# Substitutions in an antibody Fv directed at a DUF736 protein

An aspartate on a strand of the target, ringed by arginine and asparagine side chains from the antibody, is the most distinctive residue of this site. The target is a DUF736 domain-containing protein from Pseudomonadota. All structures and effects described here are computed, not measured by experiment.

Target sequence: MKIGQIVKTANGFEGTLHTLTVKASLQLVPTESDNEKAPGFRVMADGIEIGAAWEKTSKADKPYLSVKLDDPAFPAPVYAVASVPADGEASDLRFERQKKKKED

Starting Fv: VH: QVQLVQSGAEVKKPGSSVKVSCKASGGSFSDHAYHWVRQAPGQGLEWIGRIRPIHGTTNYNQKFKGRATITADKSTSTAYMELSSLRSEDTAVYYCARGASGVPRLITYWGQGTLVTVSS VL: QIQLTQSPSSLSASVGDRVTITCSASSSVTFIYWYQQKPGKAPKAWIYYSYVLVSGVPSRFSGSGSGTDYTLTISSLQPEDFATYYCQQSDGGPSTFGGGTKVEIK

Binder residues are marked HC (heavy chain) or LC (light chain), and each chain is numbered sequentially. Initially, HC Arg50, Arg52 and Asn59 surround that aspartate, target Asp61. CDR-H3 reaches target Glu36 and Glu55, while LC aromatic residues rest against target Lys8, Phe13, Pro30 and Phe41. Each mutant is made from, and compared with, the best design so far, the incumbent.

## 1. HC G27R and S101T

With HC G27R and S101T, the binder is predicted to bind less avidly. In the incumbent, HC Ser101 of CDR-H3 lies against target Glu36 and hydrogen-bonds to its backbone, while HC Gly27 of CDR-H1 only grazes that glutamate. The mutant cannot be placed reliably, so neither substitution can be singled out.

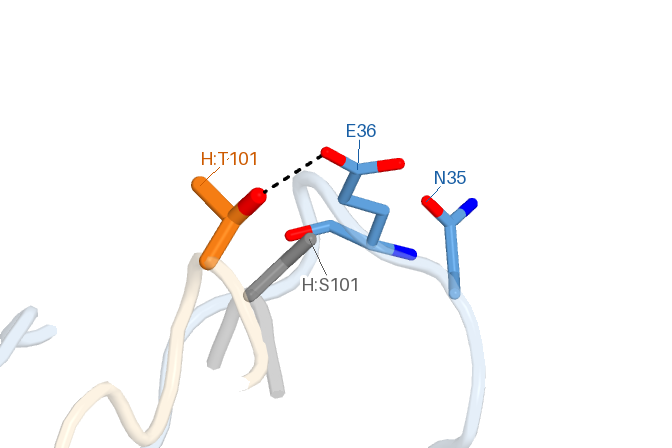
HC S101T beside target Asn35 and Glu36, with the old side chain gray, the new one orange and target residues blue. These views use one predicted model apiece and draw its polar contacts as dashes; the text follows the consensus of the predictions, so the two can differ.

## 2. HC N59K

HC N59K loosens the modelled hold on the target. The original asparagine, in CDR-H2, hydrogen-bonds to target Asp61. No dependable structure emerges for the mutant, but lysine may be too long, or its charge unwelcome beside HC Arg50 and Arg52.

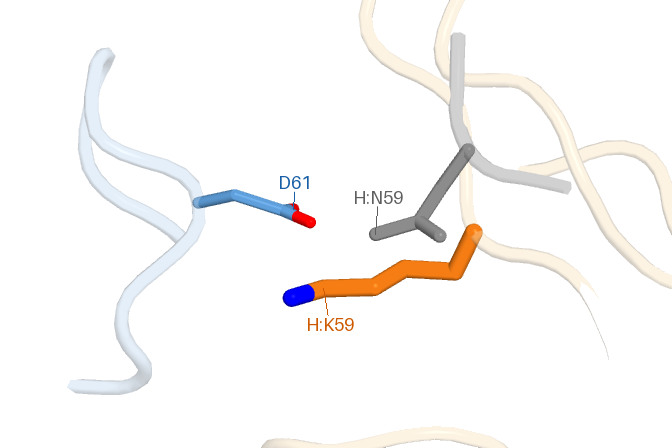
HC N59K beside target Asp61.

## 3. HC H55R and G102L

The predicted affinity of the HC H55R and G102L mutant comes out far behind the incumbent's. HC His55 in CDR-H2 rests on target Lys59, and HC Gly102 in CDR-H3 skims target Ala38 and Gly40. Arginine could repel the lysine and leucine could crowd the target backbone, although the mutant's geometry is too uncertain to tell.

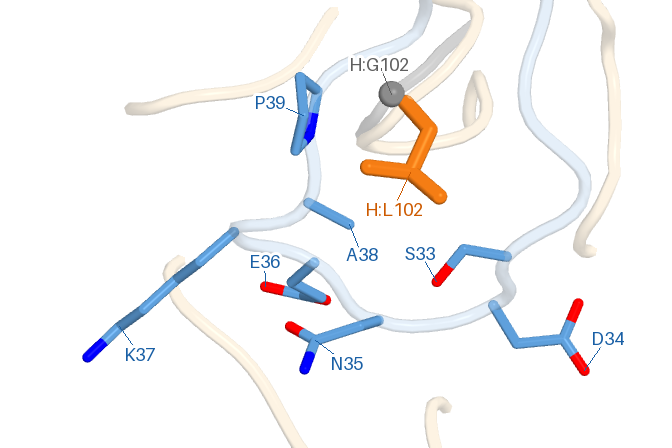
HC G102L, overlaid on the incumbent's pose, with target residues Ser33 through Pro39.

## 4. HC R52I and H55D

With HC R52I and H55D, weaker binding is expected. These CDR-H2 substitutions remove an arginine that contacts target Thr57 and forms a salt bridge with Asp61, along with the histidine against target Lys59. Aspartate might seem a good partner for that lysine, but without a trustworthy pose its contribution is unclear.

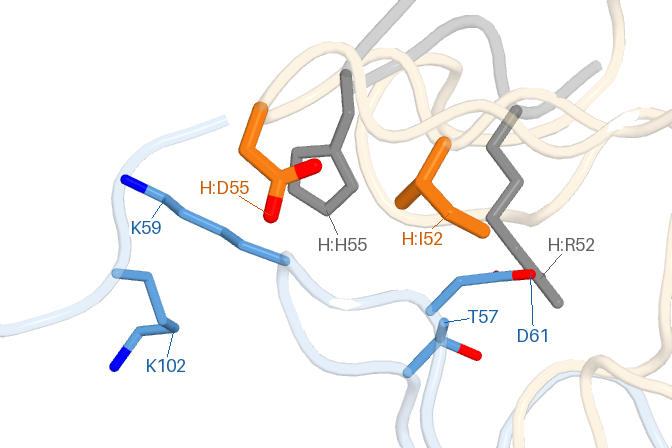
HC R52I and H55D with target Thr57, Lys59 and Asp61.

## 5. HC R52L, G102N and P104I

Carrying HC R52L, G102N and P104I, the modelled binder holds the target about as firmly as before. HC Leu52 keeps the contact with target Thr57 but gives up the salt bridge to Asp61. In CDR-H3, HC Asn102 hydrogen-bonds to the target backbone at Ser33, Asn35 and Ala38, and HC Ile104 extends the proline's packing from target Glu55 to Lys56. Gains and losses may cancel, and the starting design remains the incumbent.

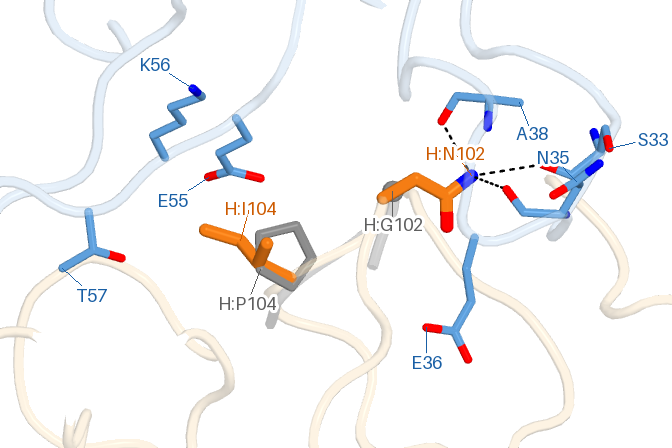
HC G102N and P104I with target Ser33, Asn35, Ala38, Glu55 and Lys56.

## 6. HC R52L, H55Y and T108K

Computed affinity comes out far ahead with HC R52L, H55Y and T108K, making this mutant the incumbent. HC Leu52 packs against target Thr57 and Asp61 without the former salt bridge, and the larger ring of HC Tyr55 covers target Ser58 as well as Lys59. In CDR-H3, where threonine has no lasting contact, HC Lys108 pairs with the charge of target Asp34 and hydrogen-bonds to its backbone. Broader packing and complementary charge plausibly both help, but their shares are not separated.

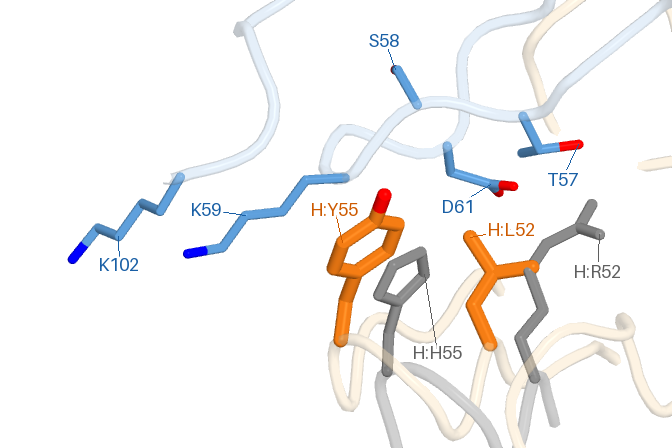
HC R52L and H55Y with target Thr57, Ser58, Lys59 and Asp61.

## 7. HC Y55I and Y109W with LC V54W

With HC Y55I, HC Y109W and LC V54W, the binder is predicted to bind far less avidly. It loses the HC Tyr55 ring and the hydroxyl of HC Tyr109, a CDR-H3 residue that hydrogen-bonds to and lies against target Glu36. It also gains bulk in CDR-L2, where LC Val54 brushes target Asp34. Any of these could be responsible, and no reliable pose distinguishes them.

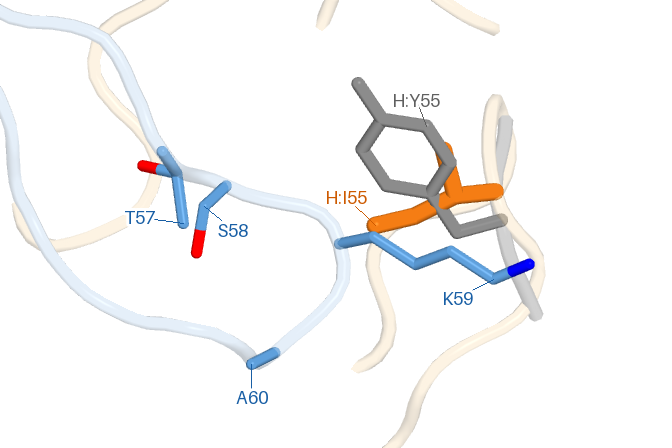
HC Y55I, overlaid on the incumbent's pose, with target residues Thr57 through Ala60.

## 8. HC G102N and K108A with LC S95T

HC G102N, HC K108A and LC S95T together weaken the modelled grip. HC Asn102 adds a hydrogen bond to the backbone of target Ala38, but HC Ala108 forfeits the lysine's interactions with target Asp34. LC position 95, in CDR-L3, makes no persistent contact as either residue, leaving the lost lysine the likeliest cause.

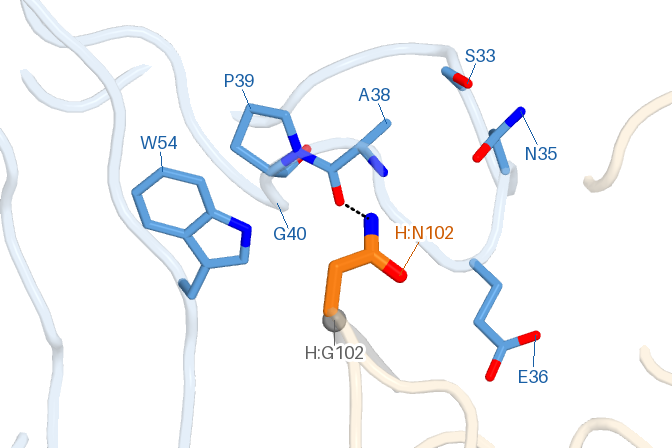
HC G102N with target Ser33, Asn35, Glu36, Ala38 and Trp54.

## 9. HC G102N

Predicted affinity comes out ahead with HC G102N alone, and the substitution is kept. Where glycine skims target Ala38, Gly40 and Glu55, asparagine makes light contacts from target Thr31 to Gly40. Elsewhere, HC Arg105 and LC Thr30 gain hydrogen bonds to the target backbone at Asp61 and Pro85, respectively, and LC Gly67 replaces LC Ser28 in bonding to target Asp87. The benefit may therefore reflect a resettling of the interface. It also suggests that the loss in mutant 8 stems from the accompanying substitutions.

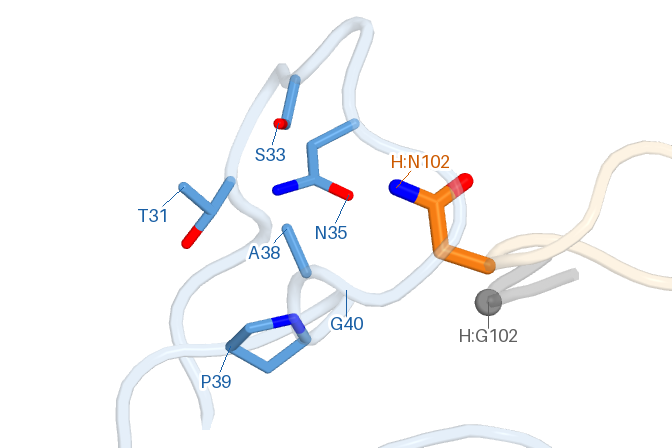
HC G102N with target Thr31, Ser33, Asn35 and Ala38 through Gly40.

## 10. LC S28G and S50D

With LC S28G and S50D, more avid binding is expected, and both pass into the incumbent. LC Asp50 in CDR-L2 forms a salt bridge with target Lys8, whereas serine has no stable partner. LC position 28 in CDR-L1 merely grazes target Asp87 either way, so the new charge pair is the more probable contributor. CDR-H3 also gains contacts with target Glu36, including a salt bridge from HC Lys108, while LC Gly67 loses its bond to target Asp87.

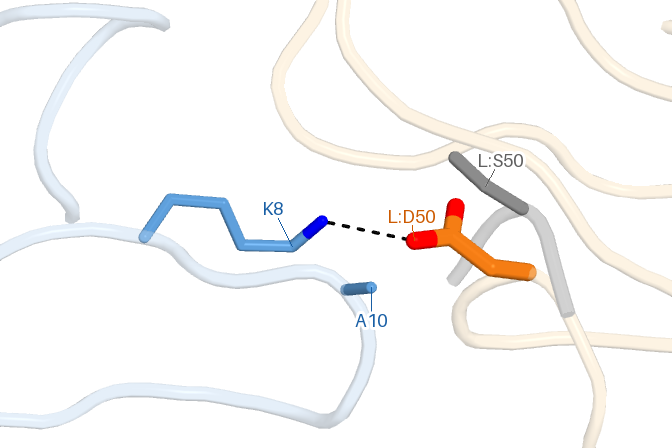
LC S50D with target Lys8 and Ala10.

## 11. HC Y55R, N102H and R105E

HC Y55R, N102H and R105E leave the modelled binder holding far less firmly. In the incumbent, HC Arg105 of CDR-H3 forms a salt bridge with target Asp61 and rests on Pro63, while HC Asn102 bonds to the target backbone at Asn35 and Ala38. The mutant's placement is uncertain, but like charges could meet at both target Asp61 and Lys59, and histidine may not reproduce the amide's hydrogen bonds.

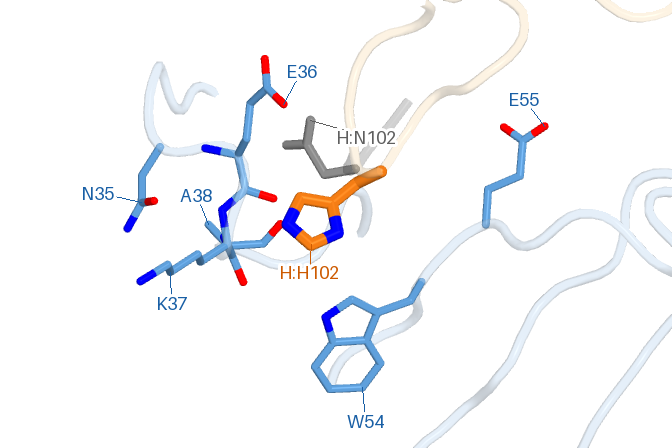
HC N102H, overlaid on the incumbent's pose, with target Asn35 through Ala38, Trp54 and Glu55.

## 12. HC R98H

The computed affinity of the HC R98H mutant comes out roughly even, so the incumbent stands. Histidine loses this CDR-H3 arginine's salt bridge to target Glu36, and HC Ser101 stops packing against the same residue. The glutamate's other partners may make that bridge dispensable.

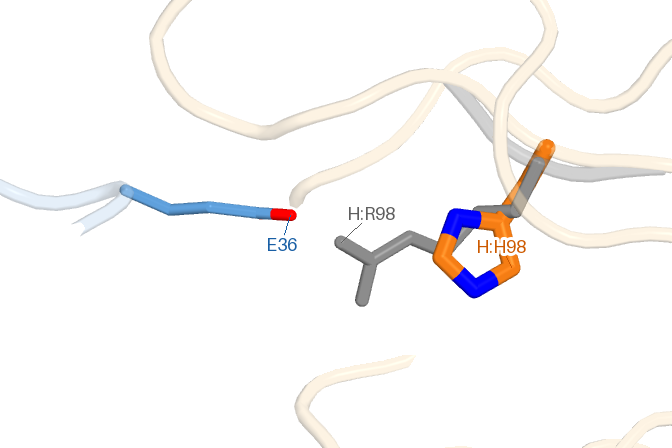
HC R98H beside target Glu36.

## 13. HC P104I

With HC P104I, the binder is predicted to bind less avidly. Proline contacts target Glu55, whereas isoleucine also reaches Lys56, Thr57 and Pro63, and LC Ser55 gains a hydrogen bond to target Asp34. These added contacts do not explain the loss. Proline's ring may hold CDR-H3 in a useful shape, and its removal might likewise offset gains in mutant 5.

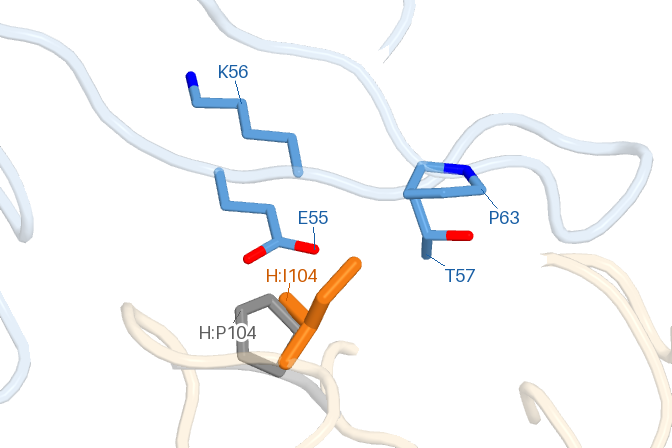
HC P104I with target Glu55, Lys56, Thr57 and Pro63.

## 14. LC T30W

LC T30W gives a less firm hold in the model. This CDR-L1 tryptophan retains the threonine's contacts with target Lys8 and spreads over Phe13, Pro63, Leu65 and Val84, but loses the hydrogen bond to the backbone of target Pro85. That loss, or the strain of fitting a large ring, may outweigh the extra packing.

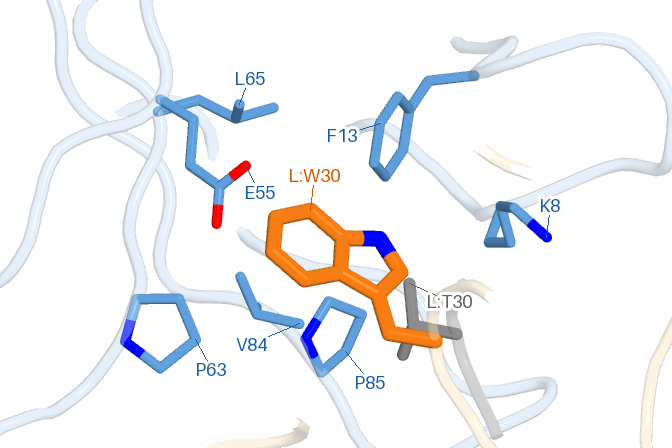
LC T30W with target Lys8, Phe13, Pro63, Leu65, Val84 and Pro85.

## 15. HC A100Y

Predicted affinity with HC A100Y is about level with the incumbent's, and the substitution is not retained. Alanine at this CDR-H3 position scarcely reaches target Glu36, while tyrosine lies against it and hydrogen-bonds to the backbone of target Asp34. However, the glutamate loses its salt bridge with HC Lys108 and its packing with HC Tyr109, suggesting an even trade.

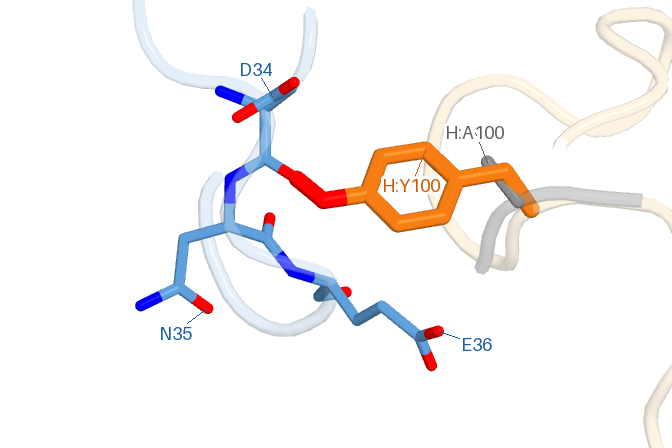
HC A100Y with target Asp34, Asn35 and Glu36.

## Final design and site preferences

Mutant 10 is the best design overall, with predicted binding far stronger than that of the starting Fv. It carries HC R52L, H55Y, G102N and T108K, plus LC S28G and S50D.

Final Fv: VH: QVQLVQSGAEVKKPGSSVKVSCKASGGSFSDHAYHWVRQAPGQGLEWIGRILPIYGTTNYNQKFKGRATITADKSTSTAYMELSSLRSEDTAVYYCARGASNVPRLIKYWGQGTLVTVSS VL: QIQLTQSPSSLSASVGDRVTITCSASSGVTFIYWYQQKPGKAPKAWIYYDYVLVSGVPSRFSGSGSGTDYTLTISSLQPEDFATYYCQQSDGGPSTFGGGTKVEIK

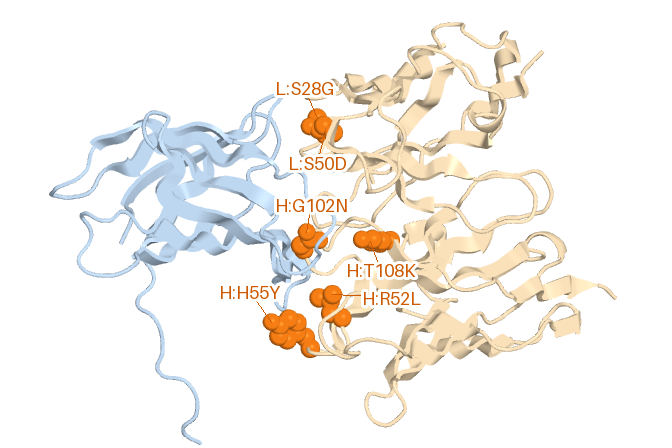
The whole final complex, with the target pale blue, the binder pale orange and side chains that differ from the start as orange spheres.

The predictions favor complementary charges and hydrogen bonds around the target's charged residues. Target Asp61 is held by HC Arg50, Asn59 and Arg105, with HC Leu52 and the aromatic HC Tyr55 packing nearby. The acidic target loop bearing Asp34 and Glu36 suits lysine at HC 108, serine at HC 101, asparagine at HC 102 and tyrosine at HC 109. Target Lys8 pairs with an acid at LC 50, while LC Phe31, Tyr49 and Tyr51, which are not varied here, cover target Phe13, Pro30 and Phe41.

The predictions also favor keeping asparagine at HC 59, proline at HC 104 and threonine at LC 30 over the larger residues tried, even where those add packing. Less directly, the combined mutants argue against placing like charges opposite target Lys59 or Asp61.